The target was the GTPase HflX from Stieleria varia, or possibly a single domain of it. The site addressed by the binder, an antibody Fv, was a patch of helices and adjoining loops that mixed charged and hydrophobic side chains. All structures were computer models, and every binding outcome was predicted from them rather than measured.

Target sequence: MKVSESDVAGTRCIIAGLVSAKDKDAPQHIDEVEAMLTRLGATVVGRVVQRRGVSSAKKPGGVTKMNAPLRAATIIGAGKVDELAAMASDRQADTVIFVNPLKTSQESRLKEITGCRVLSLG

Starting design: VH: EVQLQQSGPELVQPGASVKISCKTSGYTFTYYSMHWVKQSHGKSLEWIGGIKPRNDKTSYKQSFKDKATLTVDKSSSTAYMELNSLTSEDSAVYYCATIDGPYWGQGTLVTVSA VL: DILLTQSPAILSVSPGERVSFSCRASQSVKKYLHWFQQRINGSPRLLIEYADELVSGIPSRFSGSGSGTDFTLTINSVESEDIADYYCQQTNSYPYTFGSGTKLEIK

Backbone model:
């Protein structure tokens, strides 16, 4: 999904999502997303980005699972979801920009928990 | 394991009130809105309303706006629905449910004696 | 209010047959359409959420499709335990609404 000026101009956004702890380019990618949103007229009020660690590195295929989204209703863990909801309230965000693809169920859950419009870049 | 455990059946007289409880366990209570659904005998399901546990915000179907009151107690992870001014038309099974999620209570039969 | 029209009212099939349940919305509900099974004396059981997402623990013989106004629930090979009423529900707009149901009978 592409994000246009009409989607985000004048909005207060939080950038959220899940990235691999081994993805060396993830910090720069998040910076580029923020810059793009700012150019389109959004105000980025925060970031809630979970880095998935190497907890499965003890098993065959651990590297593969490190890049997969967490199996959860929101892709990010419960603690990060709580952080996202609190930040959205505290900073008066109206939009969450999620860097991962979202199923309809995941998008709906994030909307419900945060009270924000949810847009996916994935 | 997720459970939505509803209070037991109610037999009440017309004009009375009843308060049905829905005690939840096995998930974070604030992650899902709690919704209530009516099913009259042999009939389809009818949405009554919902409540967000995080901020107590409620939404009601218009026909239930003066009939039902939804509340939550976050400390006990329990949702409540109070039905007032009961008539025989209110006799039904009432369910609590996380409609956007997969969890439904076992239902509470309310019977209003004629 | 969004009207959900389910057809047919009754499906009567033999074990092993493929069956499909239809749900039509009076206006677009996007993918915010869910399918439930209710056995006699049971609570509704969510089968498919958001048109086509199979719920964990539901047998893979169940599937859903559609978006907008036309939706289908399919049982690939019907089993005797599938005797139930099946309902669609929309959560796109308040008030949330349910269809009138389709009864599945096994010959």
């Amino acid at each position: 999904m592409k994000v246009s000026e009409s989607d985000v101009a004048g909005t207060r956004c939080i950038i959220a999502g899940l990235v691999s702890a081994k993805d060396k380019d993830a910090p720069q990618h998040i910076d580029e997303v923020e810059a793009m949103l700012t150019r389109l007229g959004a105000t980025v009020v925060g970031r809630v980005v979970q880095r998935r660690g190497v907890s499965s590195a003890k098993k065959p295929g651990g590297v593969t699972k490190m890049n997969a989204p967490l199996r959860a209703a929101t892709i990010i863990g419960a603690g990060k979801v709580d952080e996202l909801a609190a930040m959205a309230s505290d900073r008066q965000a109206d939009t969450v920009i999620f860097v991962n693809p979202l199923k309809t169920s995941q998008e709906s859950r994030l909307k419900e928990i945060t009270g924000c419009r949810v847009l996916s870049l994935g | 394991e997720v459970q939505l455990q509803q209070s037991g059946p109610e037999l009440v007289q017309p004009g009375a009130s009843v308060k049905i409880s829905c005690k939840t366990s096995g998930y974070t209570f604030t992650y899902y809105s709690m919704h209530w659904v009516k099913q009259s005998h042999g009939k389809s399901l009818e949405w009554i309303g919902g409540i967000k546990p995080r901020n107590d915000k409620t939404s009601y179907k218009q026909s239930f706006k003066d009939k039902a009151t939804l509340t939550v107690d976050k400390s006990s992870s329990t949702a409540y629905m109070e039905l007032n001014s009961l008539t025989s038309e209110d006799s039904a099974v009432y369910y609590c449910a996380t409609i956007d999620g997969p969890y439904w209570g076992q239902g509470t039969l309310v019977t209003v004696s004629a | 209010d969004i009207l959900l029209t389910q057809s047919p009212a009754i499906l009567s099939v033999s074990p092993g047959e493929r069956v499909s349940f239809s749900c039509r919305a009076s206006q677009s509900v996007k993918k915010y359409l869910h399918w439930f099974q209710q056995r006699i004396n049971g609570s509704p059981r969510l089968l498919i959420e958001y048109a086509d997402e199979l719920v964990s623990g539901i047998p893979s013989r169940f599937s859903g499709s559609g978006s907008g106004t036309d939706f289908t629930l399919t049982i690939n090979s019907v089993e005797s335990e599938d005797i139930a009423d099946y309902y669609c529900q929309q959560t796109n707009s308040y008030p949330y609404t349910f269809g009138s149901g389709t009864k599945l009978e096994i010959k």

Residues were numbered sequentially along each chain, not by an antibody convention. At the outset, heavy-chain Tyr31 and Arg54 engaged target Asp82, and heavy-chain Ser33 hydrogen-bonded to target Glu112. Light-chain Tyr32, Tyr50 and Glu53 lay along the target stretch from Lys103 to Lys111. Each trial was compared with the baseline, the best design up to that point.

The first trial put glutamine in place of heavy-chain Asp100, in CDR-H3, and predicted affinity was essentially unaltered. The aspartate had sat near the like charge of target Glu112, whereas glutamine made no steady contact. Removing the apparent repulsion brought no evident benefit, and the baseline stood.

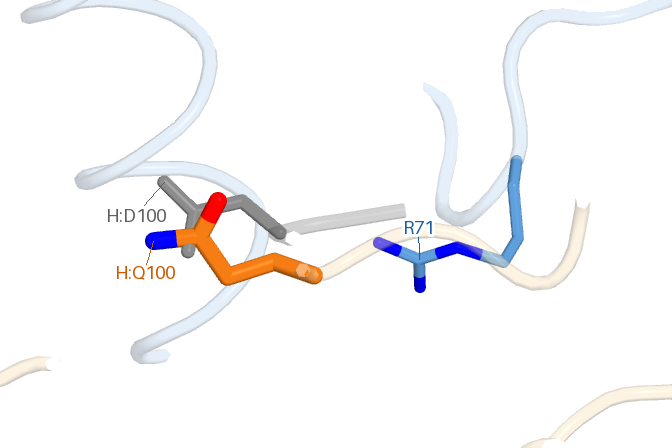
Glutamine in place of heavy-chain Asp100 with target Arg71, showing the old side chain in gray, the new in orange and the target in blue. In every panel, a dashed line is a polar contact in that particular model; a bond that most other predictions lack is treated as absent in the text.

With leucine in place of the same Asp100, modelled binding dropped. This edit also removed the charge near target Glu112, but the complex could no longer be placed reliably. Since glutamine had been tolerated, the position seemed to prefer a polar side chain. Aspartate was retained.

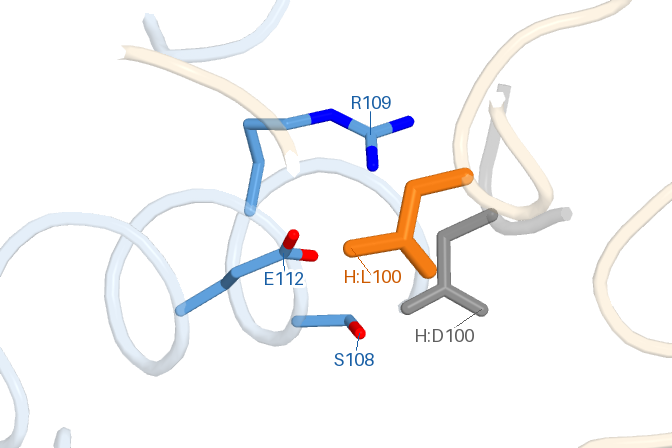
Leucine in place of heavy-chain Asp100, with target Ser108, Arg109 and Glu112.

Tyrosine in place of heavy-chain Lys52, in CDR-H2, brought a predicted loss. The lysine had only grazed target Glu112, and the variant gave no dependable model of the complex. The large ring may have fitted poorly there, although no contacts were available to show it. The edit was dropped.

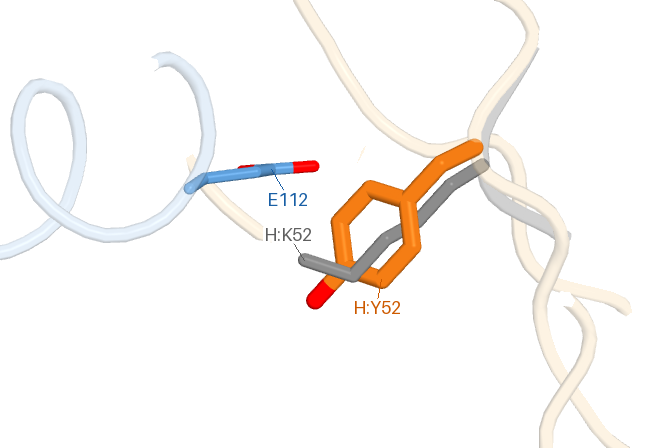
Tyrosine in place of heavy-chain Lys52, with target Glu112.

Proline in place of both heavy-chain Arg54 and light-chain Glu53 was likely a setback for binding. The arginine had formed a salt bridge with target Asp82. The glutamate, in CDR-L2, had rested against target Lys103 and hydrogen-bonded to the Thr104 and Ser105 backbone and the Ser105 side chain. Proline could replace none of these polar bonds and may have strained the loops. The binding mode became uncertain, neither edit could be blamed alone, and both were discarded.

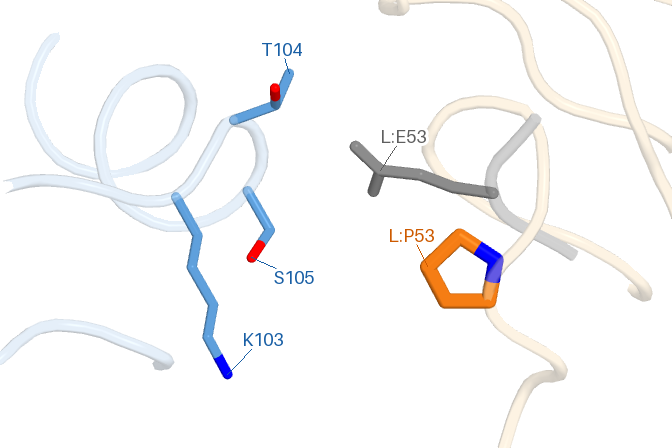
Proline in place of light-chain Glu53, with target Lys103, Thr104 and Ser105.

Predicted affinity improved with tyrosine in place of heavy-chain Ile99, in CDR-H3. Isoleucine had made no lasting contact, but tyrosine lay against target Glu112 and hydrogen-bonded to target Ser108. A longer side chain with a polar tip apparently reached a helix that isoleucine could not. Light-chain Glu49, in the framework, also gained a salt bridge with target Arg109. This design became the baseline.

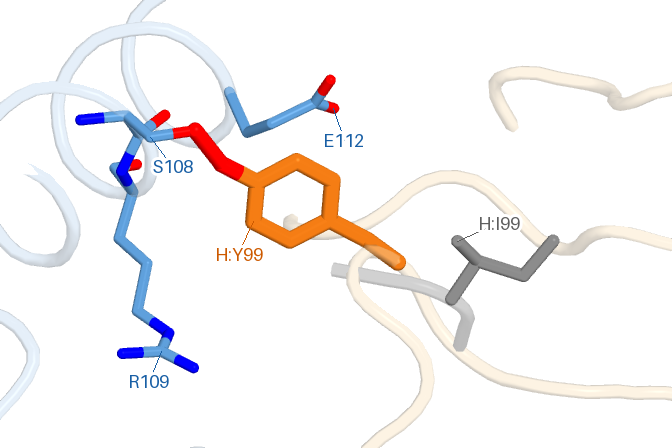
Tyrosine in place of heavy-chain Ile99, with target Ser108, Arg109 and Glu112.

The next trial combined histidine in place of heavy-chain Ser33, in CDR-H1, with aspartate in place of light-chain Glu53, and modelled binding fell sharply. In the baseline, the serine lightly touched target Glu112, while the glutamate contacted target Lys103 and hydrogen-bonded to Ser105. No credible arrangement of the variant complex emerged. Histidine may have crowded the interface, or the shorter aspartate may have fallen short of its partners. Neither was kept.

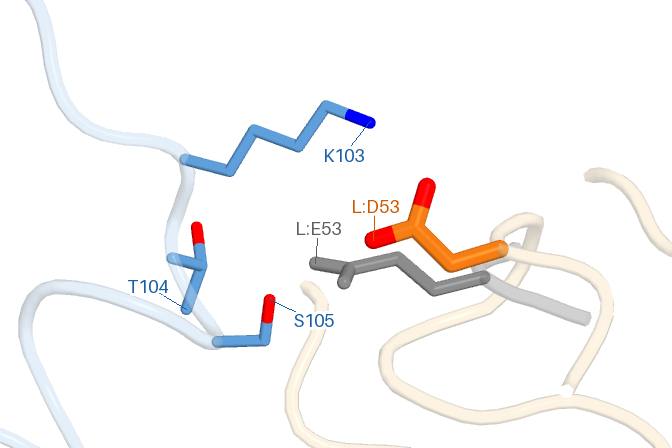
Aspartate in place of light-chain Glu53, with target Lys103, Thr104 and Ser105.

Threonine in place of light-chain Tyr32, in CDR-L1, produced a computed loss. The ring had rested on target Thr104, which the smaller threonine seemed unable to reach. Heavy-chain Tyr32 also lost its contact with target Arg109. New contacts from heavy-chain Tyr31 to target Ala85 and from heavy-chain Asp100 to the Arg109 backbone did not compensate, so the tyrosine stayed.

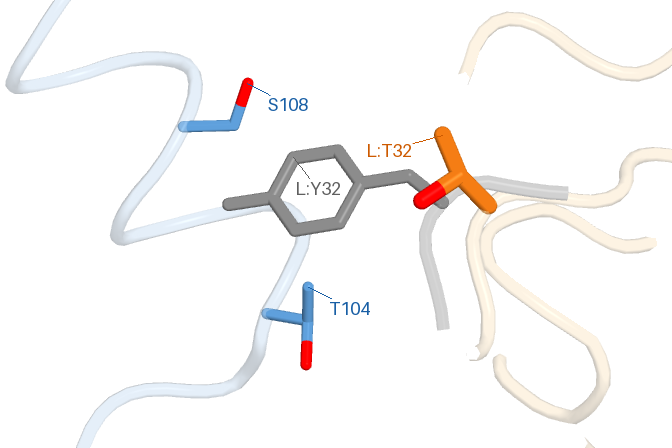
Threonine in place of light-chain Tyr32, with target Thr104 and Ser108.

Glycine in place of heavy-chain Pro102, together with phenylalanine in place of heavy-chain Tyr103, was likely an improvement in binding. Both original CDR-H3 residues had touched Leu70 in a target loop, and phenylalanine kept that contact while glycine did not. Heavy-chain Tyr99 now met Leu70 too, giving up its bond to Ser108, and heavy-chain Tyr31 reached target Ala85. The Tyr32 residues of the heavy and light chains lost target Arg109 and Thr104, respectively. A more flexible CDR-H3 may have settled better around the leucine, but this trial did not separate the edits. Both entered the baseline.

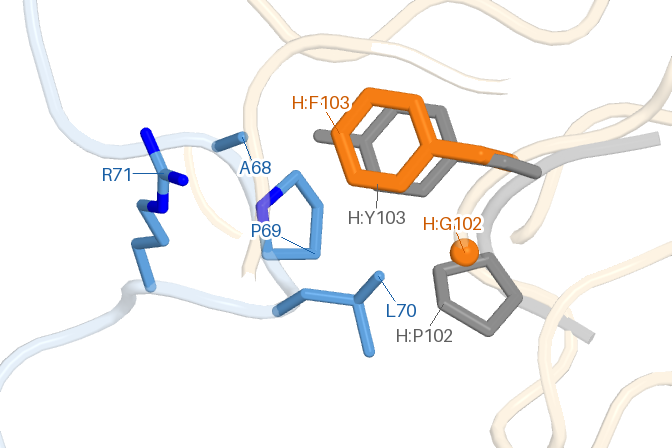
Glycine and phenylalanine in place of heavy-chain Pro102 and Tyr103, with target Ala68, Pro69, Leu70 and Arg71.

Histidine in place of heavy-chain Lys52 improved predicted affinity. The lysine had no stable partner in this baseline, whereas histidine hydrogen-bonded to the backbone of target Glu112, as heavy-chain Arg54 now also did. Light-chain Tyr32 regained target Thr104, although heavy-chain Tyr32 lost Glu112 and light-chain Glu53 lost its bond to the Thr104 backbone. Given the earlier result with tyrosine, a compact ring able to donate a hydrogen bond seemed to suit position 52. The edit was carried forward.

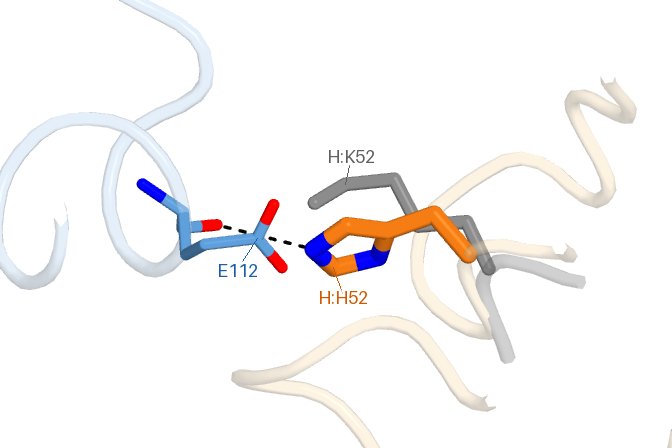
Histidine in place of heavy-chain Lys52, with target Glu112.

With tyrosine in place of light-chain Ser56, in CDR-L2, modelled binding held steady. Serine had made no consistent contact, while tyrosine reached target Met66. The binder shifted, however, bringing heavy-chain Tyr32 against target Arg109 but breaking the backbone bond between heavy-chain Thr28 and target Ala68. The salt bridges that heavy-chain Asp100 and light-chain Glu49 had by then formed with target Arg71 were also lost. Gains and losses apparently cancelled, and the baseline stood.

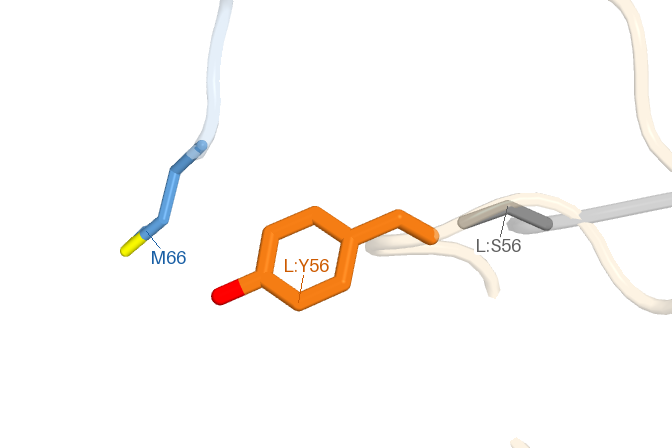
Tyrosine in place of light-chain Ser56, with target Met66.

Phenylalanine in place of heavy-chain Tyr31, with tyrosine in place of heavy-chain Ser33, caused a large predicted loss. Tyr31 had hydrogen-bonded to target Asp82 and leaned on Ala85 and Ile113. Phenylalanine touched Val81, Asp82 and Ile113 but lacked the hydroxyl for that bond. Tyr33 kept the backbone bond to target Glu112 but traded serine's side-chain bond for packing. The binder moved, gaining contacts with target Pro69 while losing others with Ala68 and Leu70. Either edit could have been responsible, and neither was retained.

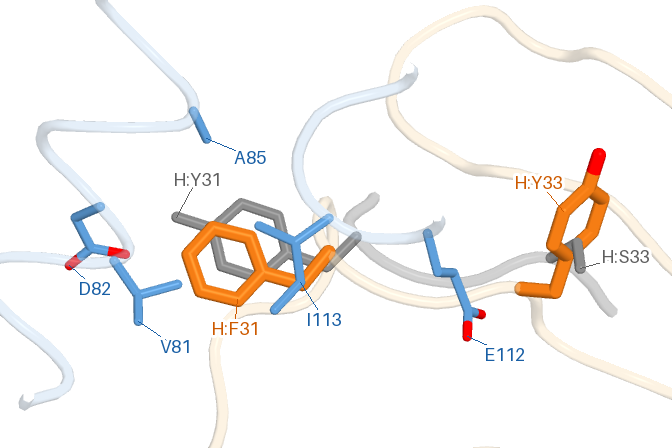
Phenylalanine and tyrosine in place of heavy-chain Tyr31 and Ser33, with target Val81, Asp82, Ala85, Glu112 and Ile113.

Phenylalanine in place of light-chain Tyr32 was likely neutral for binding. Both rings rested on target Thr104. Taken with the threonine result, this suggested that the ring mattered here and the hydroxyl did not. The baseline was unchanged.

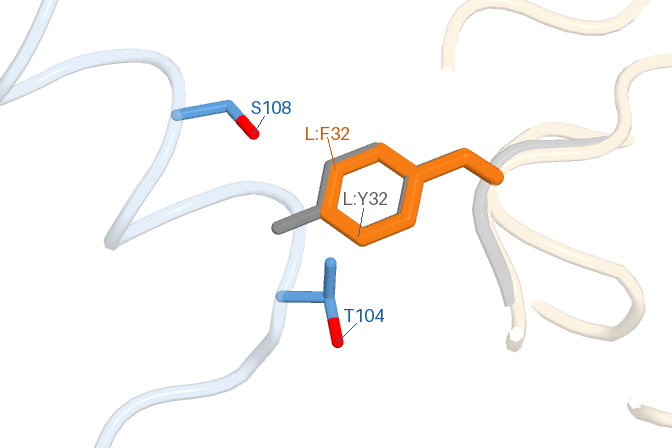
Phenylalanine in place of light-chain Tyr32, with target Thr104 and Ser108.

Predicted affinity was severely compromised by threonine in place of heavy-chain Tyr31. Threonine still touched target Ile113 but lost both Ala85 and the hydrogen bond to Asp82, and heavy-chain Arg54 no longer bonded to the target Glu112 backbone. A hydroxyl evidently did not suffice without a long ring to position it. The edit was rejected.

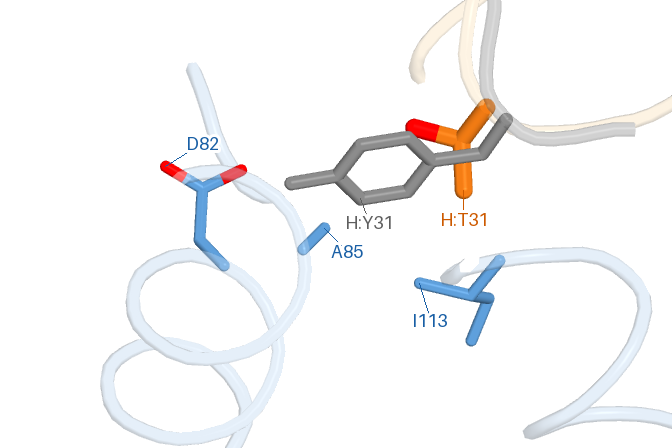
Threonine in place of heavy-chain Tyr31, with target Asp82, Ala85 and Ile113.

With tyrosine in place of both heavy-chain Phe103 and light-chain Ser56, modelled binding stayed about level. The restored Tyr103 kept target Leu70 and added Arg71, and heavy-chain Tyr32 gained target Pro69. Tyr56, like the serine, found no steady partner. This hinted that Gly102 had contributed more than Phe103 to the earlier gain, although glycine was never tested alone. Neither edit was adopted.

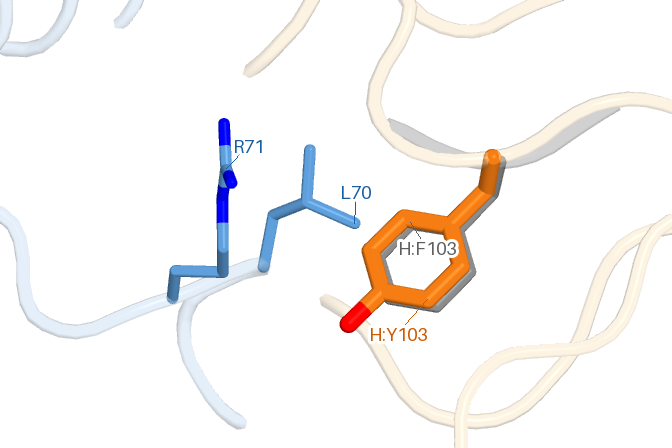
Tyrosine in place of heavy-chain Phe103, with target Leu70 and Arg71.

The best design therefore carried His52, Tyr99, Gly102 and Phe103 in the heavy chain, with the light chain unchanged. It was predicted to bind far better than the starting design, with moderate confidence in the modelled interface.

Final design: VH: EVQLQQSGPELVQPGASVKISCKTSGYTFTYYSMHWVKQSHGKSLEWIGGIHPRNDKTSYKQSFKDKATLTVDKSSSTAYMELNSLTSEDSAVYYCATYDGGFWGQGTLVTVSA VL: DILLTQSPAILSVSPGERVSFSCRASQSVKKYLHWFQQRINGSPRLLIEYADELVSGIPSRFSGSGSGTDFTLTINSVESEDIADYYCQQTNSYPYTFGSGTKLEIK

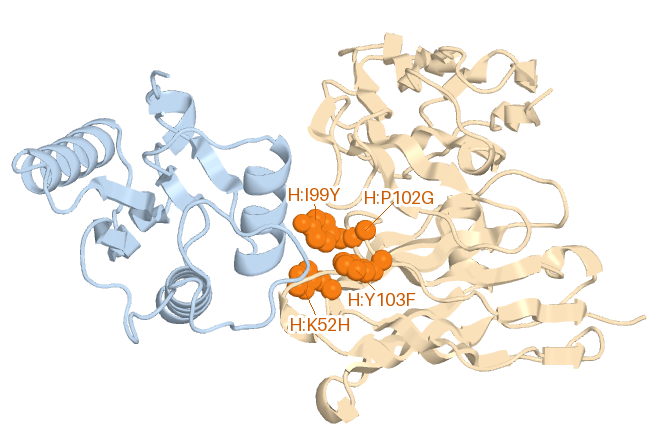
The whole final complex, with the target in pale blue, the binder in pale orange and the side chains that differ from the start as orange spheres.

Overall, the predictions favored a binder that gripped the target's helices and its Leu70 loop together. In the heavy chain, this meant tyrosine at 31 to span target Asp82, Ala85 and Ile113, and compact hydrogen-bonding residues, Ser33 and His52, at target Glu112. Target Leu70 was best met by aromatic rings, including heavy-chain Tyr99 and Phe103, with glycine at 102, while target Arg71 paired with acidic heavy-chain Asp100 and light-chain Glu49. In the light chain, the models favored an aromatic ring at 32 against target Thr104 and retained Tyr50 and Glu53 along target Lys103 to Ser108. They argued against shrinking heavy-chain Tyr31 or light-chain Tyr32, and against leucine at heavy-chain 100 or tyrosine at heavy-chain 52. On the weaker evidence of paired edits, they also disfavored enlarging heavy-chain Ser33, shortening light-chain Glu53, or putting proline there or at heavy-chain 54.